# A minibinder for MIX23: the interface, mutation by mutation

An isoleucine on a helix of the Steinernema protein MIX23 stood out in this site, with side chains from the first and second helices of a 70-residue minibinder converging on it. All structures and binding outcomes here came from computation, not from experiment.

Target sequence: MTGTTGTVTSDSHIKDVDCKDLSAFETLLRKLRNFDDKILFQLNCAIPTKSFTVEAERTCLDIKIQLERLRAQRMELINRCIAENQRYVDQAITSGSDFLGPRGRLRLMRNETIIEEIVNQQTDKTVNERCTKEALKSHA

Starting binder: SSEEERIRYEVRLKQLILLLKILKGTPKDDKDLIEKIRKAYEIIKAQAAESPKYSRSMEKYMEEIERLLQ

Here is the predicted structure of the unmutated complex.
Amino acid sequence: MTGTTGTVTSDSHIKDVDCKDLSAFETLLRKLRNFDDKILFQLNCAIPTKSFTVEAERTCLDIKIQLERLRAQRMELINRCIAENQRYVDQAITSGSDFLGPRGRLRLMRNETIIEEIVNQQTDKTVNERCTKEALKSHA
Amino acid sequence: SSEEERIRYEVRLKQLILLLKILKGTPKDDKDLIEKIRKAYEIIKAQAAESPKYSRSMEKYMEEIERLLQ
């Protein structure tokens, strides 16, 4: 029973992921993206059609803070793993060893940076559409 | 393994499908986001084409993306 409290350690798990383990990297990244993937559900649950404007504005602020936290966590993970796999490529080239493995991992992780930009832009657009003062007033 | 590699491409294609569906549900045309999604798709498609087996197994996801990009 001692292991069930304090289990919210996604921040420390980001630093612990082995960047050579693509499955672990992708599993954690997917977990950190889940809130953005379900952003319409999150907004619908948090901002009912008859909520007071002040409560809705506070909820929109809380959602934006959570989104910023998750984005920072995803970029920390992605940037660390890019840096580590770049280092592995450089080391393999210097030693004359096979560098195709680390180059492949680096390619996949750079693609996640591109996808991350798209996710962030789409989430910001969706939140802005639901959380402007005009949008919140129309829910009354 | 080949199964794990297929899953890696599928995950990224499914993410692009989700993004396109959200975008198509908006009344405003967002050409910048569509172009970013197209570029990401072409990168992943080229990577999958390095193994035709992966391309065939993912054909339905690629067809869906191409339909949504029209």

That isoleucine was target I118, met by binder L19, L33, K36 and I37. At one end of the site, binder R8 and R12 lay against target L108 and formed salt bridges with target E26, while binder Q47 and E50 engaged target R107. At the other, binder D30 paired with target K125.

All mutations were in the binder. Each variant was made from, and compared with, the parent sequence, meaning the best design up to that point.

## The first helix and the target's I115

Making L16M and L19K together sent predicted affinity down steeply, and the parent sequence was kept. Binder L16 had only grazed target I115, whereas L19 had rested on target I118 and V119. The variant could not be placed reliably on the target. A charged lysine against those hydrocarbon side chains is a plausible cause, although neither mutation was tested alone.

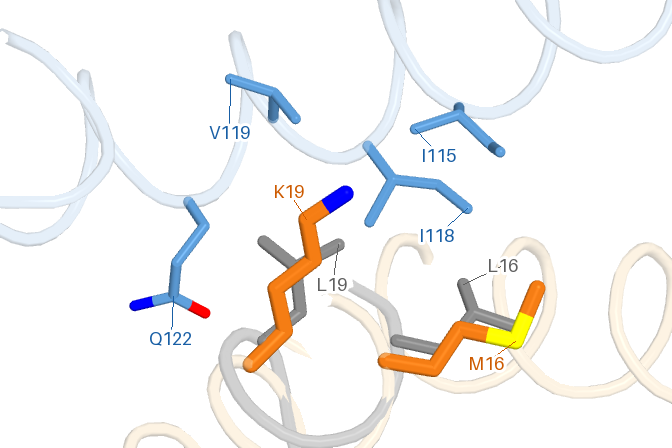
L16M and L19K, laid onto the parent's pose near target I115, I118, V119 and Q122, with old side chains gray, new ones orange and target residues blue. Each close-up shows one of several predicted models, with close polar atoms joined by dashes; the text goes by what most predictions agree on, which may be fewer bonds.

Q15G with I43S was predicted to be very harmful and was dropped. Binder Q15 had lightly brushed target R33, D37, I115 and V119, and I43, on the second helix, had just reached target N111 and I114. No dependable binding arrangement emerged. Glycine tends to destabilize helices and serine gives up hydrophobic bulk, so either mutation could have been responsible.

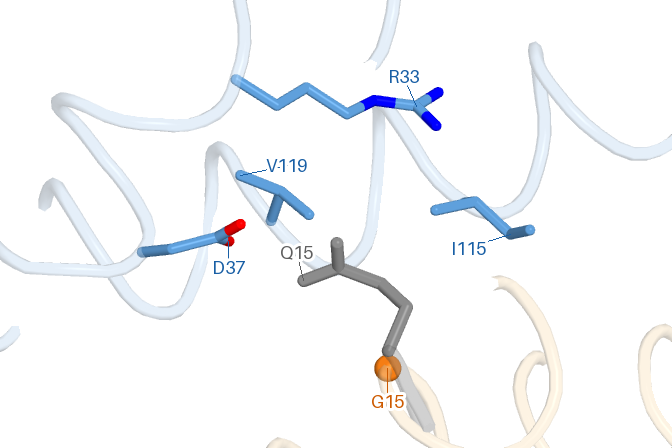
Q15G beside target R33, D37, I115 and V119.

With R12Y, the modelled interface improved, and this variant became the parent sequence. The arginine had formed salt bridges with target E26 and E112 while lying against L108 and I115. Tyrosine gave up those charge pairs, but hydrogen-bonded to the backbone of target L108 and nestled against L108, N111, E112 and I115. A rigid ring with a polar tip may have suited this partly hydrophobic surface better than a flexible, charged chain.

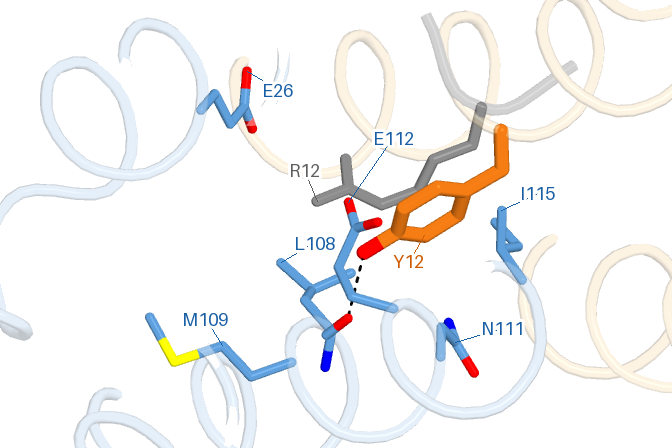
R12Y among target E26, L108, M109, N111, E112 and I115.

## The rim and the target's K125

R56K was predicted to be harmless but brought no gain, so the parent sequence stood. Neither side chain at this third-helix position kept in contact with the target, and the positive charge was conserved.

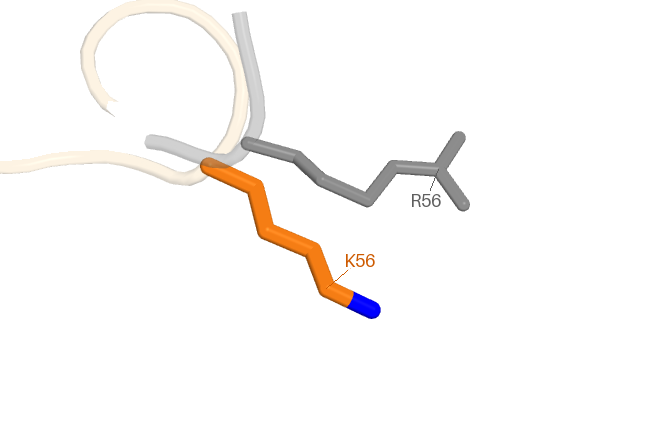
R56K, with no target residue near enough to draw.

Predicted affinity held level with K28I, which was not adopted. In the binder's first loop, K28 had hydrogen-bonded to target K125 through backbone; isoleucine leaned against K125 instead. Binder L19 also gained a backbone hydrogen bond to target Q122, without any net benefit.

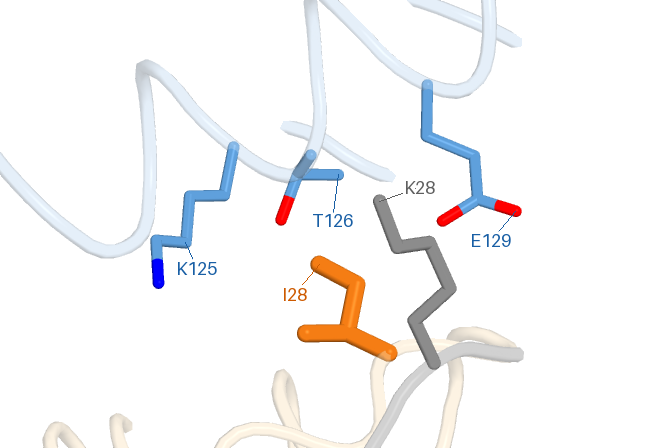
K28I near target K125, T126 and E129.

E4Q left the modelled interface about as good as before and was set aside. Near the start of the first helix, the glutamate had touched target L22, while the neutral glutamine found no lasting partner. That contact apparently contributed little.

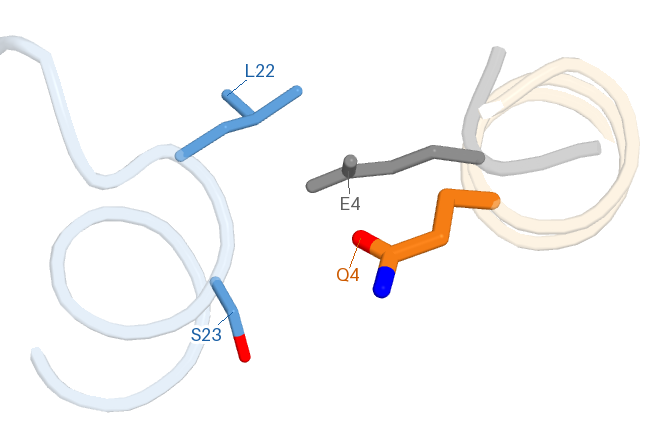
E4Q next to target L22 and S23.

D29W made no appreciable difference to predicted affinity, and the parent sequence remained. Neither aspartate nor tryptophan at this loop position engaged the target consistently, so the large ring added no steady packing.

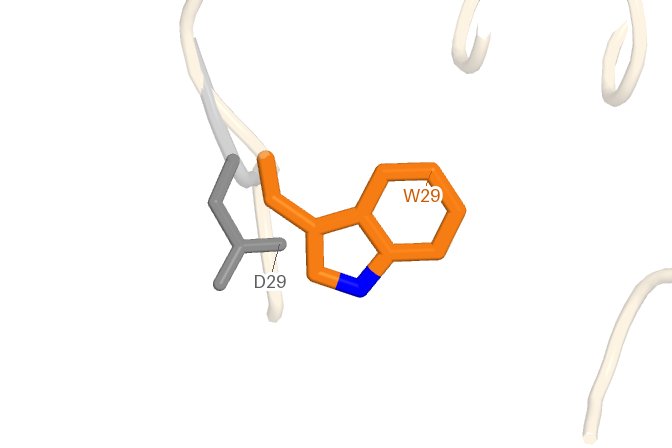
D29W, with no target residue within drawing range.

The mutation I22L was predicted to be neutral and was not carried forward. Binder I22 had sat against target Q122. Leucine retained that contact and reached target L40, while binder T26 came to rest on target K125. The position seemed to accept either isomer, and the extra contacts brought no advantage.

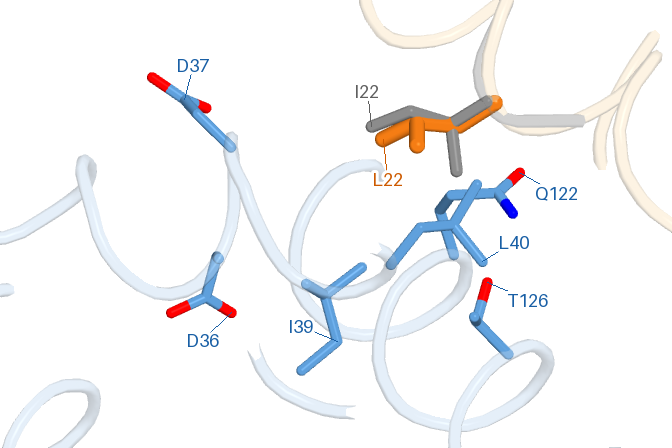
I22L among target D36, D37, I39, L40, Q122 and T126.

For K28A, predicted affinity was essentially unchanged, leaving the parent sequence in place. The backbone hydrogen bond to target K125 gave way to a glancing contact, and binder L19 again picked up a backbone hydrogen bond to target Q122. Since lysine, isoleucine and alanine performed alike, this side chain appeared to matter little.

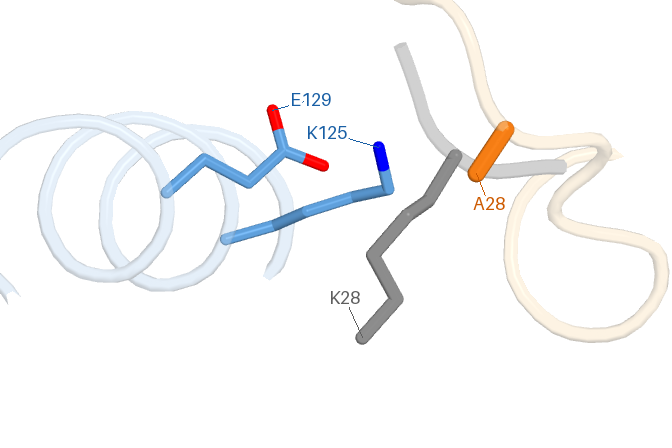
K28A near target K125 and E129.

With L23E, the modelled interface neither improved nor deteriorated, and the mutation was not retained. Leucine had skimmed target Q122 and K125, whereas glutamate formed a salt bridge with K125. Binder Y12 and L19 gained hydrogen bonds to target E112 and Q122, respectively, and binder I22 reached target L40. However, Y12 lost its packing on target I115, and binder K36 slipped off target I118. These gains and losses may have cancelled.

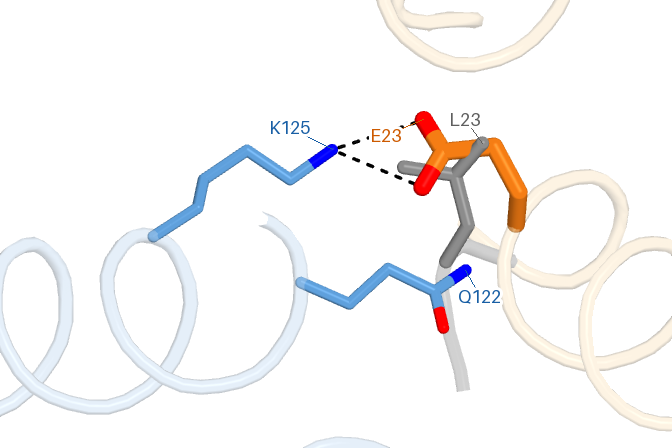
L23E beside target Q122 and K125.

## Around the target's I118 and D37

Predicted affinity fell with I37L, so the parent sequence was kept. Both side chains at this second-helix position pressed on target I118, but binder L19 lost contact with target Q122. Isoleucine branches closer to the backbone than leucine does, and that shape may have fitted better here.

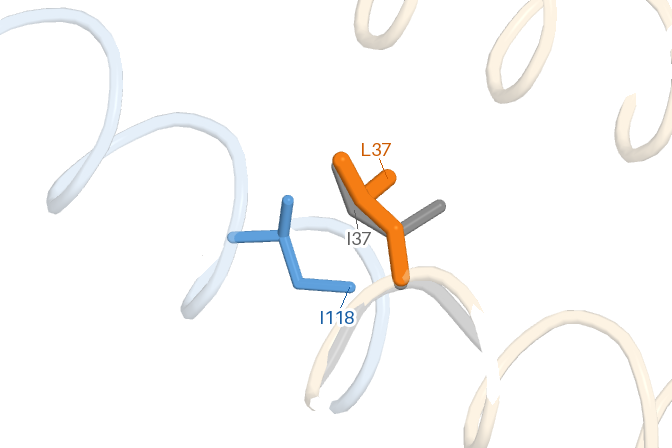
I37L against target I118.

L18E was predicted to be harmful and was discarded. Binder L18 had lain against target D37, while glutamate made no persistent contact, perhaps because the negative charges repelled each other. Binder Y12 gained a hydrogen bond to target E112 but left I115, and binder K36 lost its packing on target I118. Those shifts had also accompanied the neutral L23E, which points to position 18 itself as the likelier cause.

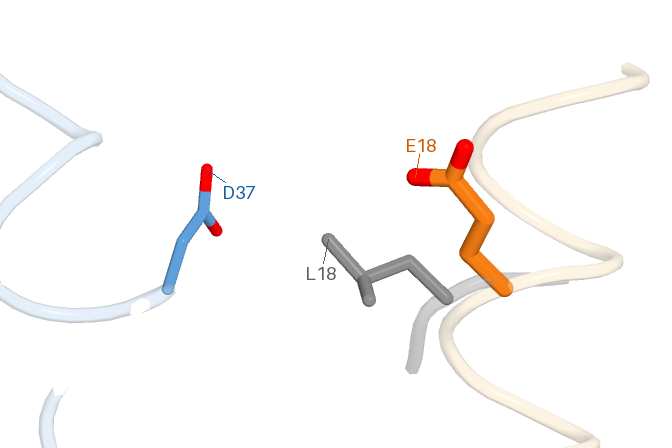
L18E near target D37.

When K36Y and I43A were combined, the modelled interface deteriorated severely, and the parent sequence stayed. Binder K36 had lain across target I118 and Q121, hydrogen-bonding to the latter, and I43 had packed against target I114. The variant yielded no trustworthy model of the complex. Tyrosine may have been too bulky, or alanine too small. This was another large loss in which I43 had been shortened, but again it had not changed alone.

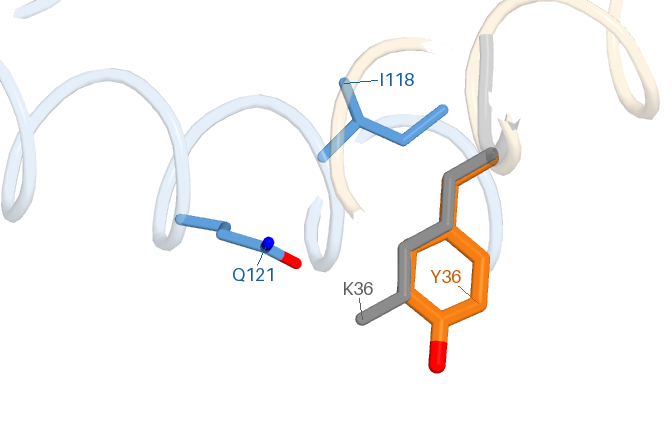
K36Y, laid onto the parent's pose, by target I118 and Q121.

## From the target's R107 to Q122

Q47R caused a large fall in predicted affinity and was rejected. Binder Q47 had rested on target R107 and hydrogen-bonded to N111; with arginine, the binder had no well-defined placement. A longer, positive side chain probably sat poorly beside R107 and could not reproduce the amide's hydrogen bond.

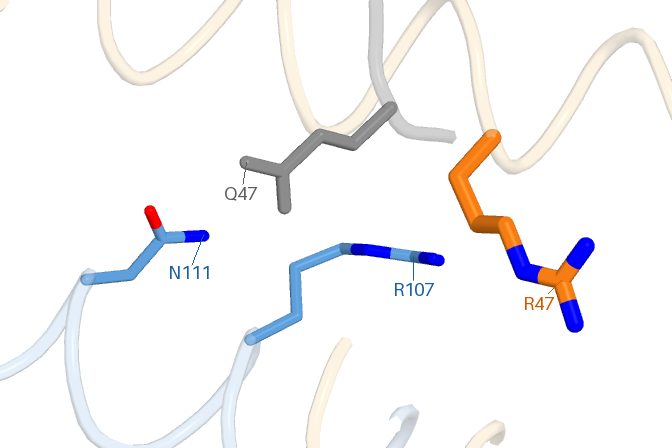
Q47R alongside target R107 and N111.

Q15V together with S51N raised predicted affinity, and both passed into the new parent sequence. Binder Q15 had by then been hydrogen-bonding to target D37, while valine lightly touched target I115 and V119. Loop position 51 had no stable target contact as either serine or asparagine. Elsewhere, binder L16 settled onto target I115, and Y12 gained a hydrogen bond to target E112. A small hydrophobic residue may have helped the first helix sit against I115, but the contributions of the two mutations were not separated.

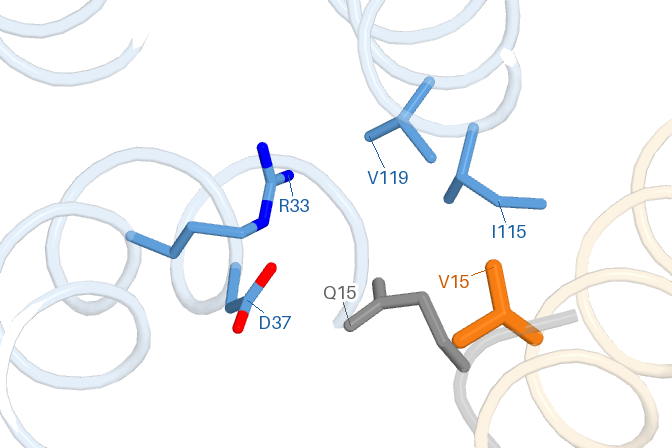
Q15V among target R33, D37, I115 and V119.

I37M was predicted to be strongly harmful, and isoleucine was retained. Methionine still met target I118, but binder K36 no longer packed on it. The contacts alone did not account for so large a drop. Taken with I37L, the result suggested that this position needed isoleucine's compact, branched shape as well as its hydrophobicity.

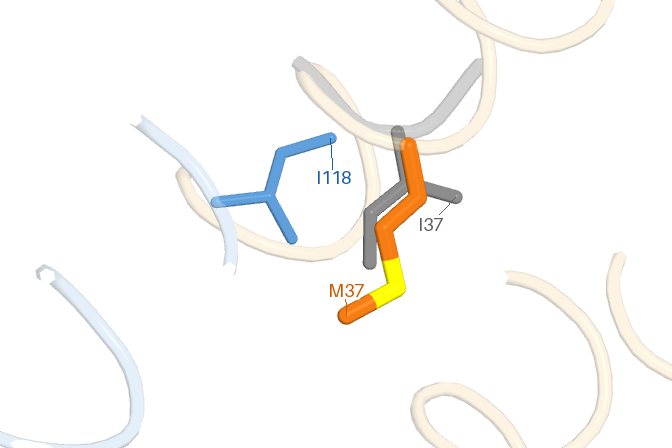
I37M against target I118.

The modelled interface improved with L33F, which was carried forward. Phenylalanine touched the same target residues as leucine, I118, Q121 and Q122, and its broad ring may have covered them more fully. The binder also shifted on the target. Binder E4 gained packing and a salt bridge with target R105, and I7 met target L22, while binder E5 and Y9 left target L108 and R8 left target E26. The benefit could therefore have been local, or due to this repositioning.

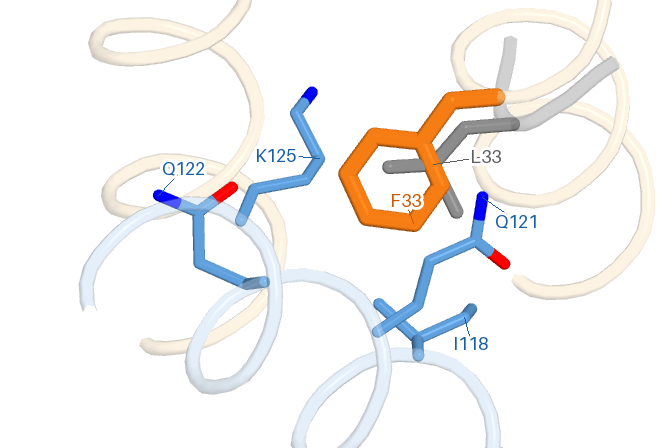
L33F beside target I118, Q121, Q122 and K125.

## What the target wants from a binder

The best design carried R12Y, Q15V, L33F and S51N. Its predicted affinity was far above that of the starting binder, and its interface was modelled with confidence.

Final binder: SSEEERIRYEVYLKVLILLLKILKGTPKDDKDFIEKIRKAYEIIKAQAAENPKYSRSMEKYMEEIERLLQ

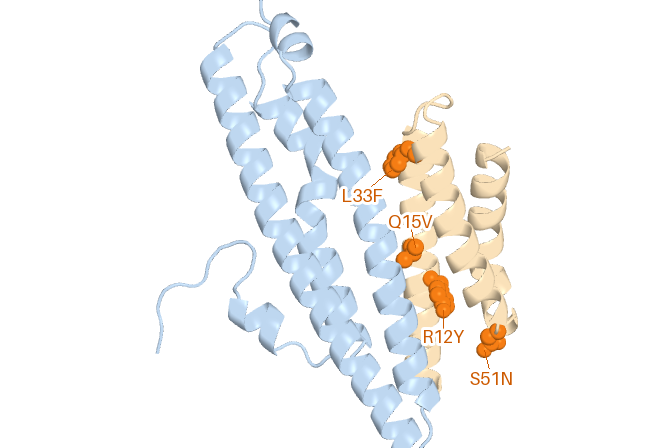
The final complex, with the target pale blue, the binder pale orange and side chains that differ from the start shown as orange spheres.

The predictions favored close hydrophobic packing around target I115 and I118. In the final model, binder V15 and L19 covered I115, while L19, I22, F33, K36 and I37 surrounded I118. Position 37 did best as isoleucine and position 33 as phenylalanine, while position 22 had also tolerated leucine. Valine at 15 was supported only in combination with S51N.

Toward target L108, the predictions preferred tyrosine to arginine at binder position 12, where it finally packed on L108 and hydrogen-bonded to target R107. Binder I7, R8 and V11 extended the packing across target L22 and L108. Polar partners lined the edges: binder Q47 with target N111, K36 with Q121, E50 with R107, D30 with K125 and E4 with R105. Mutations at binder positions 4, 23, 28, 29 and 56 made little difference when tried.

The predictions argued against arginine at binder position 47 beside target R107, glutamate at 18 beside target D37, and leucine or methionine at 37. On the weaker evidence of paired mutations, they also favored keeping L16, L19, K36 and I43, and avoiding glycine at 15.